Mutational analysis of a nanobody designed against ClpS

The target was the ATP-dependent Clp protease adapter protein ClpS from Cyanobacterium, with the sequence: MATQVIQNPQTKANSEKKHHPGYRVLLHNDSFNTMEYVVETLMETVGMSEPQAVSVMMEAHTNGVGLVTVCALEHAEFYCESLKSKGLTSTIEPAE

The starting nanobody, numbered sequentially along the chain and not by an antibody scheme, was: EVQLVESGGGLVQAGGSLRLSCVASGIDISKVFMAWYRQPPGNERDWVATIFRQYLFYADSVKGRFTVSRDNAKNTLYLQMNSLEPEDTATYYCWDSYTDIWGQGTLVTVSS

A model of the two together, with the target as the first chain:
Amino acid sequence: MATQVIQNPQTKANSEKKHHPGYRVLLHNDSFNTMEYVVETLMETVGMSEPQAVSVMMEAHTNGVGLVTVCALEHAEFYCESLKSKGLTSTIEPAE
Amino acid sequence: EVQLVESGGGLVQAGGSLRLSCVASGIDISKVFMAWYRQPPGNERDWVATIFRQYLFYADSVKGRFTVSRDNAKNTLYLQMNSLEPEDTATYYCWDSYTDIWGQGTLVTVSS
Repeated sequence: MATQVIQNPQTKANSEKKHHPGYRVLLHNDSFNTMEYVVETLMETVGMSEPQAVSVMMEAHTNGVGLVTVCALEHAEFYCESLKSKGLTSTIEPAE
Repeated sequence: EVQLVESGGGLVQAGGSLRLSCVASGIDISKVFMAWYRQPPGNERDWVATIFRQYLFYADSVKGRFTVSRDNAKNTLYLQMNSLEPEDTATYYCWDSYTDIWGQGTLVTVSS
């Protein structure tokens, strides 16, 4: 009889379900920061271009939430915490 | 002191056109986000269009019919409204994002 525990296949399968989809970094609307500050902060913190930053800010302003980027969990957590540290409201969620 | 004064509203038949103006003083509108909002009777203000530098944004309900622009020399924001529909009836407001200042509004009524 093999002595291996079957838990490894089940654990590995659950880990593989998280491998691909990435995480959405979301910017939420706020009435505290100027639009100009939000755009500058996105460019400096996330490294996006000005057109991208303006578009994300406008999504947040008009729809309540804008998509900053989709990336691996570790980068998504970093961006989210960096944006929050600059006074913006940000969350992450699984992309799929 | 920042002031925004809208004008150009009025009564127009469906399918018609109208151009709104917003003359600004106390702020350089070429340097900030400027927007048009509208408030239909009995409803909340809805975003219509935004301009910042070369970037233009429109609500889905007005895309292809409305054009936002500005004349920096006159420090004036414009909204060209074409193919007007009764649902466009509202008080239209000019807004300055940097100081969060609103104009007093100009009424547009679109009749059937």

All structures were predicted, and all changes in binding were computed from them rather than measured.

The first candidate carried Tyr55Ser in CDR2, where the tyrosine had hydrogen-bonded to ClpS Glu50 and rested against Glu50, Pro51 and Val54. The modelled interaction became much weaker. The nanobody could no longer be placed reliably on the target, probably because serine kept a hydroxyl but lacked the ring that had covered this patch and carried the hydroxyl out to the glutamate.

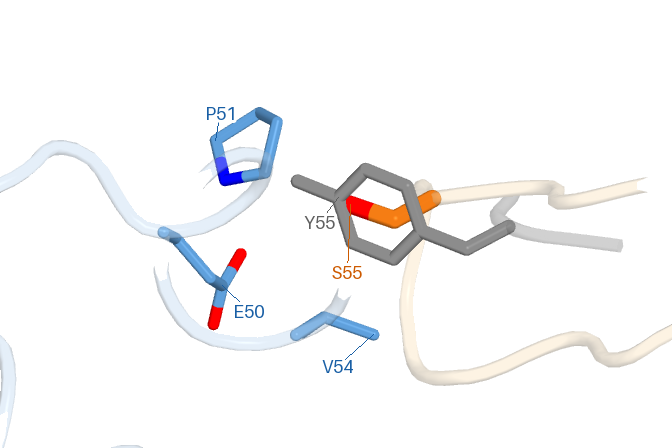
Nanobody Tyr55Ser beside ClpS Glu50, Pro51 and Val54, with the old side chain in gray, the new one in orange and target residues in blue. Each close-up shows one of several predicted models, with close polar atoms joined by dashes; the text goes by what most predictions agree on, which may be fewer bonds.

Phe57Ala shortened a nearby CDR2 residue that had lain against target Val54 and Met58. This candidate came out far behind the starting design in the prediction, and its binding mode was uncertain. A methyl group presumably could not cover the nonpolar helix surface that the phenyl ring had buried.

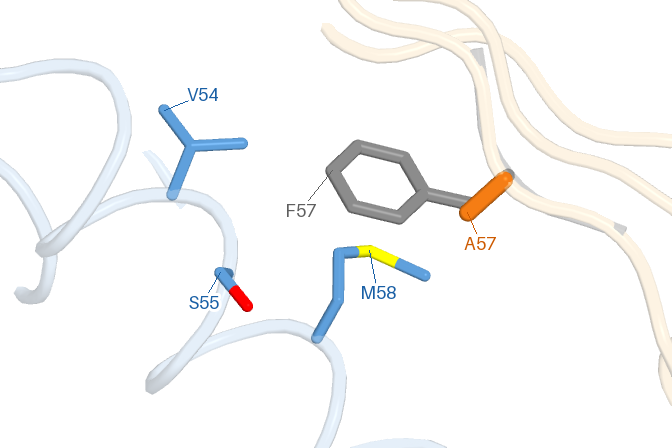
Phe57Ala, superposed on the earlier design's pose, with ClpS Val54, Ser55 and Met58.

The next candidate combined Lys31Arg, Phe33Leu and Leu56Ile. In CDR1, Phe33 had contacted target Met35, Glu36, Val39, Val54, Met57 and Met58, with a backbone hydrogen bond to Glu36. Lys31 had only grazed that glutamate, and Leu56 in CDR2 had no persistent contact. The combination was predicted to be strongly deleterious and yielded no dependable complex. Loss of the extensively packed Phe33 ring was the likeliest cause, although the mutations were not separated.

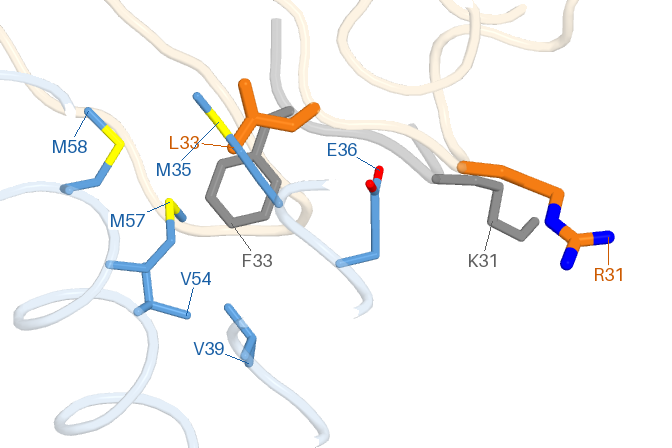
Phe33Leu and Lys31Arg with ClpS Met35, Glu36, Val39, Val54, Met57 and Met58.

Tyr55Arg, Phe57Asp and Ser97Asp were then introduced together. The two aromatic residues had covered target Glu50, Pro51, Val54 and Met58, while Ser97 in CDR3 had touched Met35 and hydrogen-bonded to Glu36. A much weaker modelled interaction resulted, with no well-defined orientation. Arginine could in principle have paired with ClpS Glu50, but one aspartate would have faced nonpolar side chains and the other a like charge, either of which might have been costly.

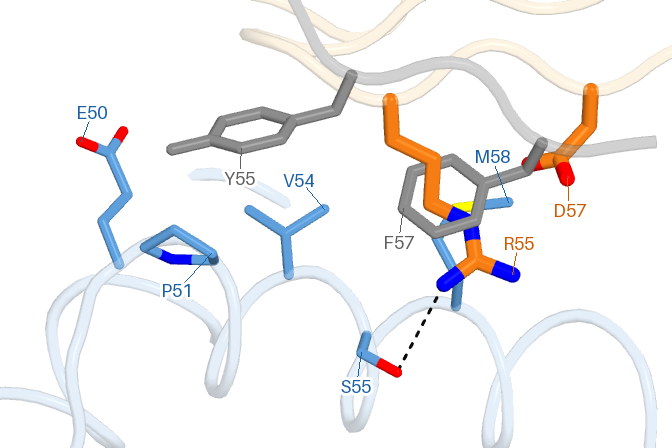
Tyr55Arg and Phe57Asp near ClpS Glu50, Pro51, Val54, Ser55 and Met58.

Another candidate carried Lys31Gly, Phe52Leu and Tyr55Phe. Lys31 had been marginal to the interface, Phe52 in CDR2 had leaned on target Val54, and Tyr55 had supplied a hydrogen bond to Glu50. It fell far behind in the prediction, and no contacts could be assigned with confidence. Removal of the tyrosine hydroxyl may have mattered, but so may the smaller residue at position 52 or the flexibility that glycine added to CDR1.

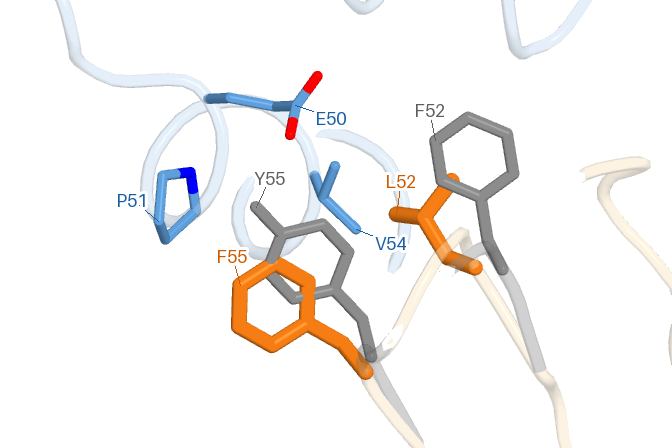
Tyr55Phe and Phe52Leu, overlaid on the earlier design's pose, with ClpS Glu50, Pro51 and Val54.

Phe57Pro replaced the ring that had contacted target Val54 and Met58. The mutation was predicted to be highly deleterious, leaving the position of the nanobody unresolved. Proline restricts the backbone, but the similar result with alanine suggested that losing the large hydrophobic side chain was explanation enough.

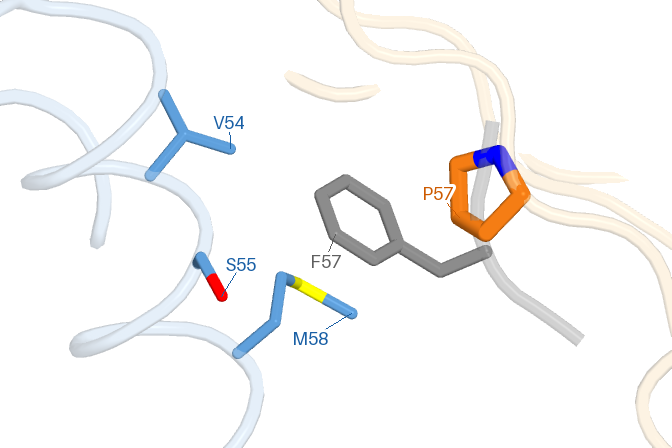
Phe57Pro beside ClpS Val54, Ser55 and Met58.

Arg53Lys exchanged one basic residue for another in CDR2, where arginine had formed a salt bridge with target Glu50. The modelled interaction became stronger, and this candidate replaced the starting sequence as the working design. Lys53 preserved the salt bridge and also packed against the glutamate. Its compact ammonium group may have been easier to accommodate there than the broad guanidinium of arginine.

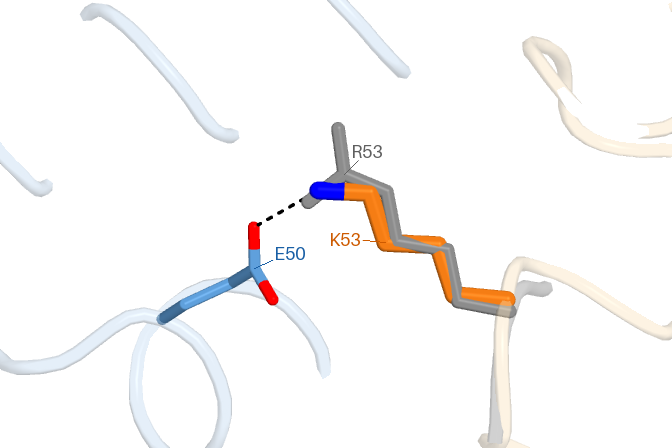
Arg53Lys next to ClpS Glu50.

On this background, Tyr55Lys was combined with Ser97Arg and Tyr98Gln. Tyr55 had occupied the patch around target Glu50, Ser97 had engaged Met35 and Glu36, and Tyr98 in CDR3 had lain against Glu36. The prediction put the candidate far behind the working design, without a credible bound arrangement. Positive charge near the two target glutamates apparently could not compensate for removing two rings and enlarging a small hydrogen-bonding residue.

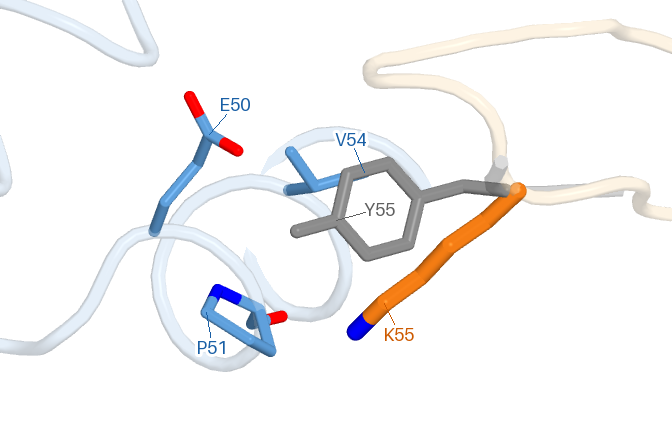
Tyr55Lys, superposed on the earlier design's pose, with ClpS Glu50, Pro51 and Val54.

Phe33Tyr added a hydroxyl to the ring that, in the working design, sat among target Met35, Glu36, Val39, Val54 and Met57. The modelled interaction weakened sharply, and the complex could not be defined reliably. This largely nonpolar site probably offered neither room nor a hydrogen-bonding partner for a polar group at the tip of the ring.

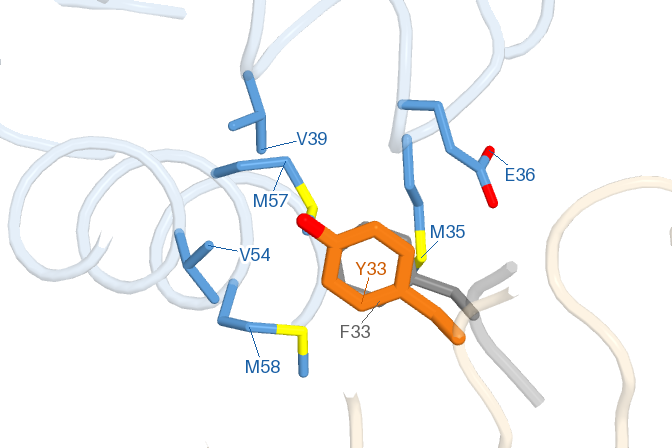
Phe33Tyr among ClpS Met35, Glu36, Val39, Val54, Met57 and Met58.

The following candidate carried Thr50Ile in CDR2 with Tyr98Phe and Asp100Asn in CDR3. Nanobody Thr50 had contacted target Met58 and Tyr98 had contacted Glu36, whereas Asp100 had no regular partner on ClpS. It came out ahead in the prediction, and all three mutations joined Lys53 in the working design.

Ile50 still met Met58, plausibly a better match for a wholly nonpolar side chain. Phe98 stayed against Glu36 and gained a backbone hydrogen bond to it, while Asn100 made no lasting contact. Elsewhere, nanobody Ser97 gained a hydrogen bond to the backbone of target Met35, and framework Tyr37 lost its hydrogen bond to target His61. Better seating of CDR3 may have contributed, but no single mutation could be credited.

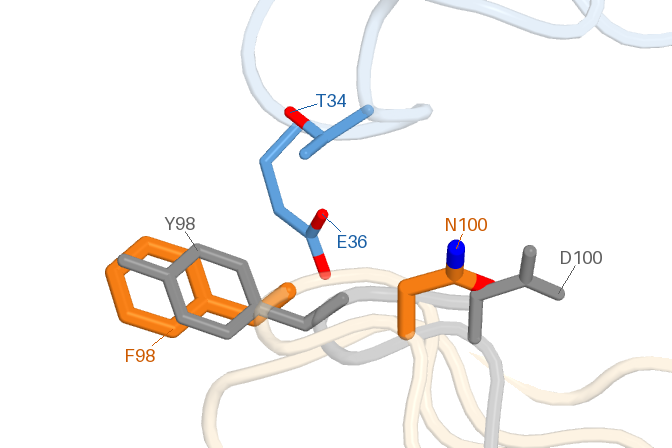
Tyr98Phe and Asp100Asn with ClpS Thr34 and Glu36.

Tyr55His placed a smaller ring where tyrosine had hydrogen-bonded to target Glu50 and covered Glu50, Pro51 and Val54. The predicted effect was strongly deleterious. His55 still touched Pro51 and Val54 but no longer engaged Glu50, and the backbone hydrogen bond from nanobody Phe98 to target Glu36 also disappeared. A ring alone therefore seemed insufficient, and the reach of the tyrosine hydroxyl was probably important.

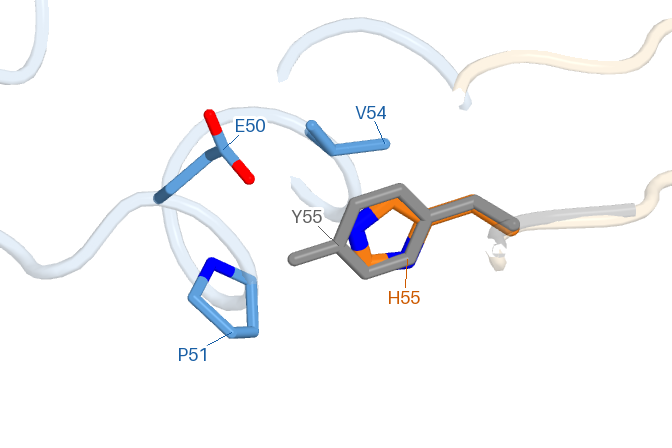
Tyr55His beside ClpS Glu50, Pro51 and Val54.

Lys53Arg restored the original residue where lysine had packed and ion-paired with target Glu50. The modelled interaction became weaker, so lysine was retained. Arginine made both kinds of contact here, and the local contacts thus did not explain the preference. The backbone hydrogen bond between nanobody Phe98 and target Glu36 was lost, which may have reflected a small shift across the interface.

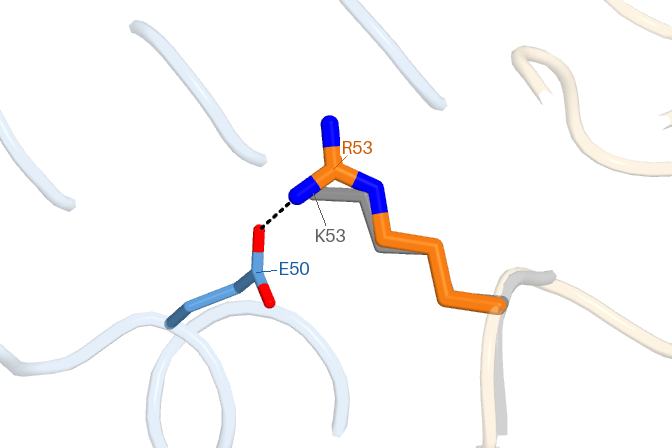
Lys53Arg next to ClpS Glu50.

Phe33Lys substituted a flexible, charged chain for the ring surrounded by target Met35, Glu36, Val39, Val54 and Met57. This candidate trailed the working design by a wide margin in the prediction and had no trustworthy placement. Any attraction to Glu36 was probably outweighed by the cost of burying a charge among methionines and valines.

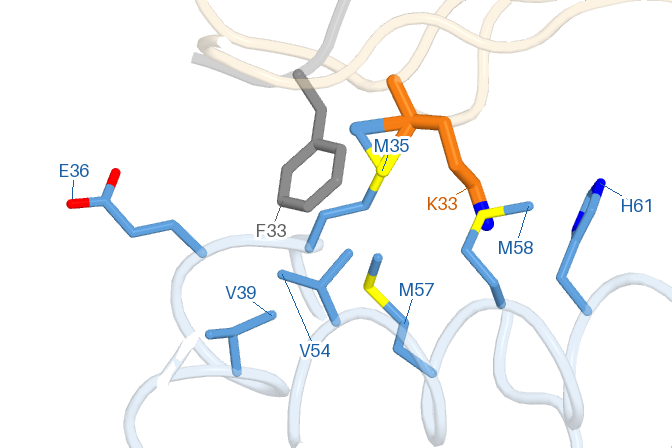
Phe33Lys with ClpS Met35, Glu36, Val39, Val54, Met57, Met58 and His61.

Lys53His, Phe57Ala and Trp95Tyr were examined together. Lys53 had paired with target Glu50, Phe57 had covered Val54 and Met58, and Trp95 in CDR3 had rested on Met35. The modelled interaction was far weaker, and its geometry was uncertain. Phe57Ala had already had a large effect alone and could have accounted for this, so little could be inferred about the other two mutations.

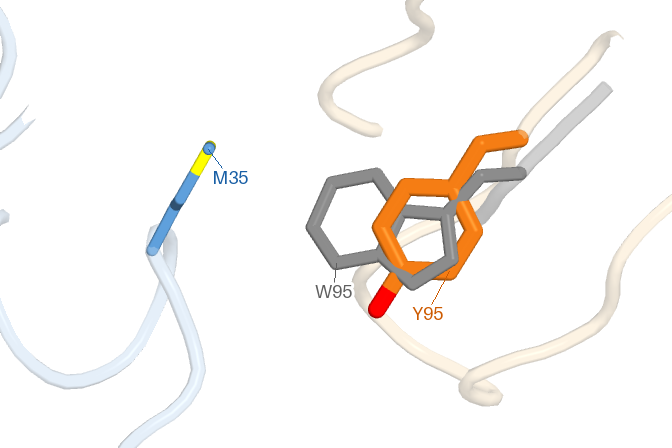
Trp95Tyr beside ClpS Met35.

A further candidate combined Asp28Ser, Phe33Leu and Phe98Arg. Asp28 in CDR1 had made no sustained contact, Phe33 had filled the nonpolar site around target Met35 and Val39, and Phe98 had packed and hydrogen-bonded with Glu36. Together they were predicted to be highly deleterious, and no convincing complex emerged. Leucine may again have filled the Phe33 site poorly, although the ring at position 98 was removed at the same time.

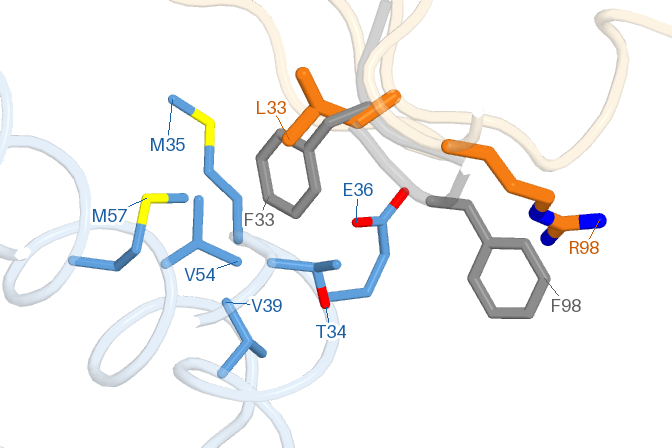
Phe33Leu and Phe98Arg with ClpS Thr34, Met35, Glu36, Val39, Val54 and Met57.

Phe52Tyr, Lys53Arg and Phe98Lys altered residues that had contacted target Val54, Glu50 and Glu36, respectively. The candidate came out behind in the prediction. Tyr52 had left Val54 and only brushed Glu36, Arg53 kept the salt bridge without the packing, and Lys98 made only glancing contact with target Thr34 and Glu36. The new lysine thus gave up packing without gaining an ion pair, though Lys53Arg, already unfavorable alone, may have explained some or all of the decline.

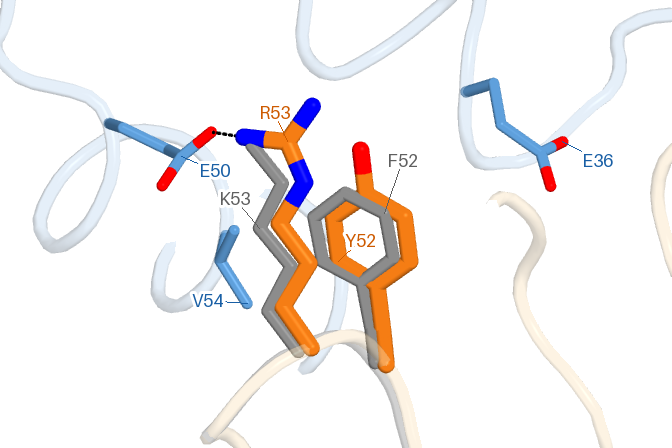
Phe52Tyr and Lys53Arg near ClpS Glu36, Glu50 and Val54.

Phe33Trp was next combined with Lys53Arg and Tyr55His. Phe33 had sat among the target's methionines and valines, while Lys53 and Tyr55 had both held Glu50. The modelled interaction weakened greatly, and the bound orientation was left in doubt. Tryptophan may have been too bulky for the site, but both accompanying mutations had been unfavorable individually, so its own effect remained unknown.

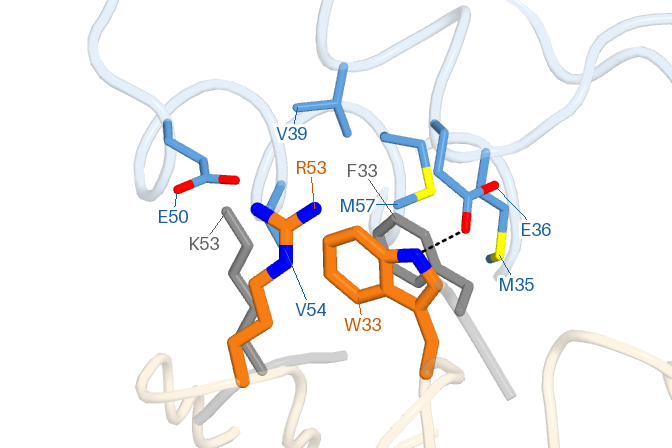
Phe33Trp and Lys53Arg with ClpS Met35, Glu36, Val39, Glu50, Val54 and Met57.

Phe33Ser put a small polar residue in place of the ring that had contacted target Met35, Glu36, Val39, Val54 and Met57. It was predicted to be strongly deleterious. Ser33 made only a hydrogen bond to Glu36, and nanobody Phe52 acquired contacts with Met35, Glu36 and Val39, apparently moving toward the vacated space. In CDR3, Ser97 lost its hydrogen bond to the Met35 backbone, and Phe98 lost both its packing and its hydrogen bond with Glu36. Phe33 therefore seemed to help position the other loops as well as fill its own site.

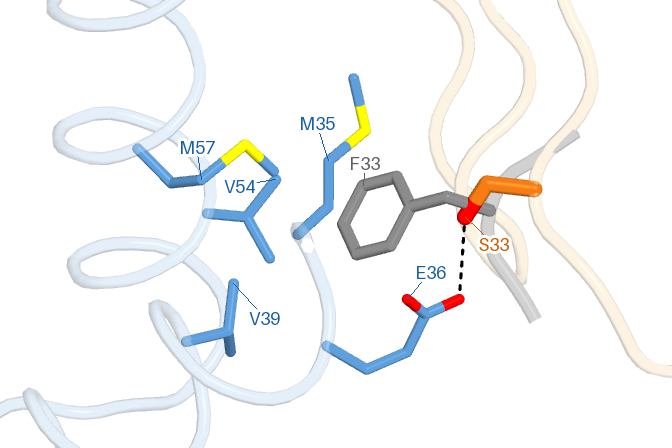
Phe33Ser among ClpS Met35, Glu36, Val39, Val54 and Met57.

The best design overall carried Thr50Ile, Arg53Lys, Tyr98Phe and Asp100Asn. It came out far ahead of the starting nanobody in the prediction, with an interface modelled at moderate confidence. Its sequence was: EVQLVESGGGLVQAGGSLRLSCVASGIDISKVFMAWYRQPPGNERDWVAIIFKQYLFYADSVKGRFTVSRDNAKNTLYLQMNSLEPEDTATYYCWDSFTNIWGQGTLVTVSS

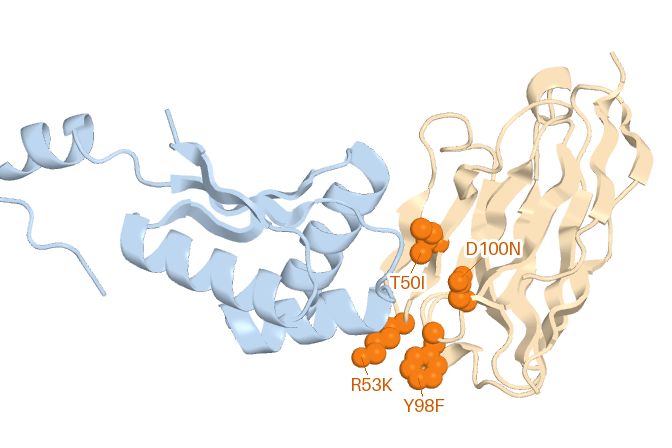
The final complex, with ClpS in pale blue, the nanobody in pale orange and side chains that differ from the start as orange spheres.

Taken together, the predictions favored a binder that covered the methionine- and valine-rich helical surface of ClpS with nonpolar side chains. Nanobody Phe33 was central, and serine, lysine and even tyrosine were each poor substitutes. Phe52 and Phe57 covered target Val54, Ile50 and Phe57 met Met58, and Trp95 rested on Met35. Framework Trp47, which was never varied, extended the interface over target Met58, His61 and Thr62.

At the two target glutamates, the predictions favored particular geometries over added positive charge. Glu50 was best served by lysine at nanobody position 53 and by tyrosine at position 55, which provided both a ring and a hydrogen bond. Glu36 was best matched by a small hydrogen-bonding serine at position 97 and a phenylalanine at position 98, with backbone hydrogen bonds from residues 33 and 98, although the CDR3 preferences rested only on combined mutations. The changes to avoid, by these predictions, were shrinking the aromatic residues at positions 33, 55 and 57, placing polar groups against the nonpolar surface, and trading a packed ring for a charge merely because a glutamate lay nearby.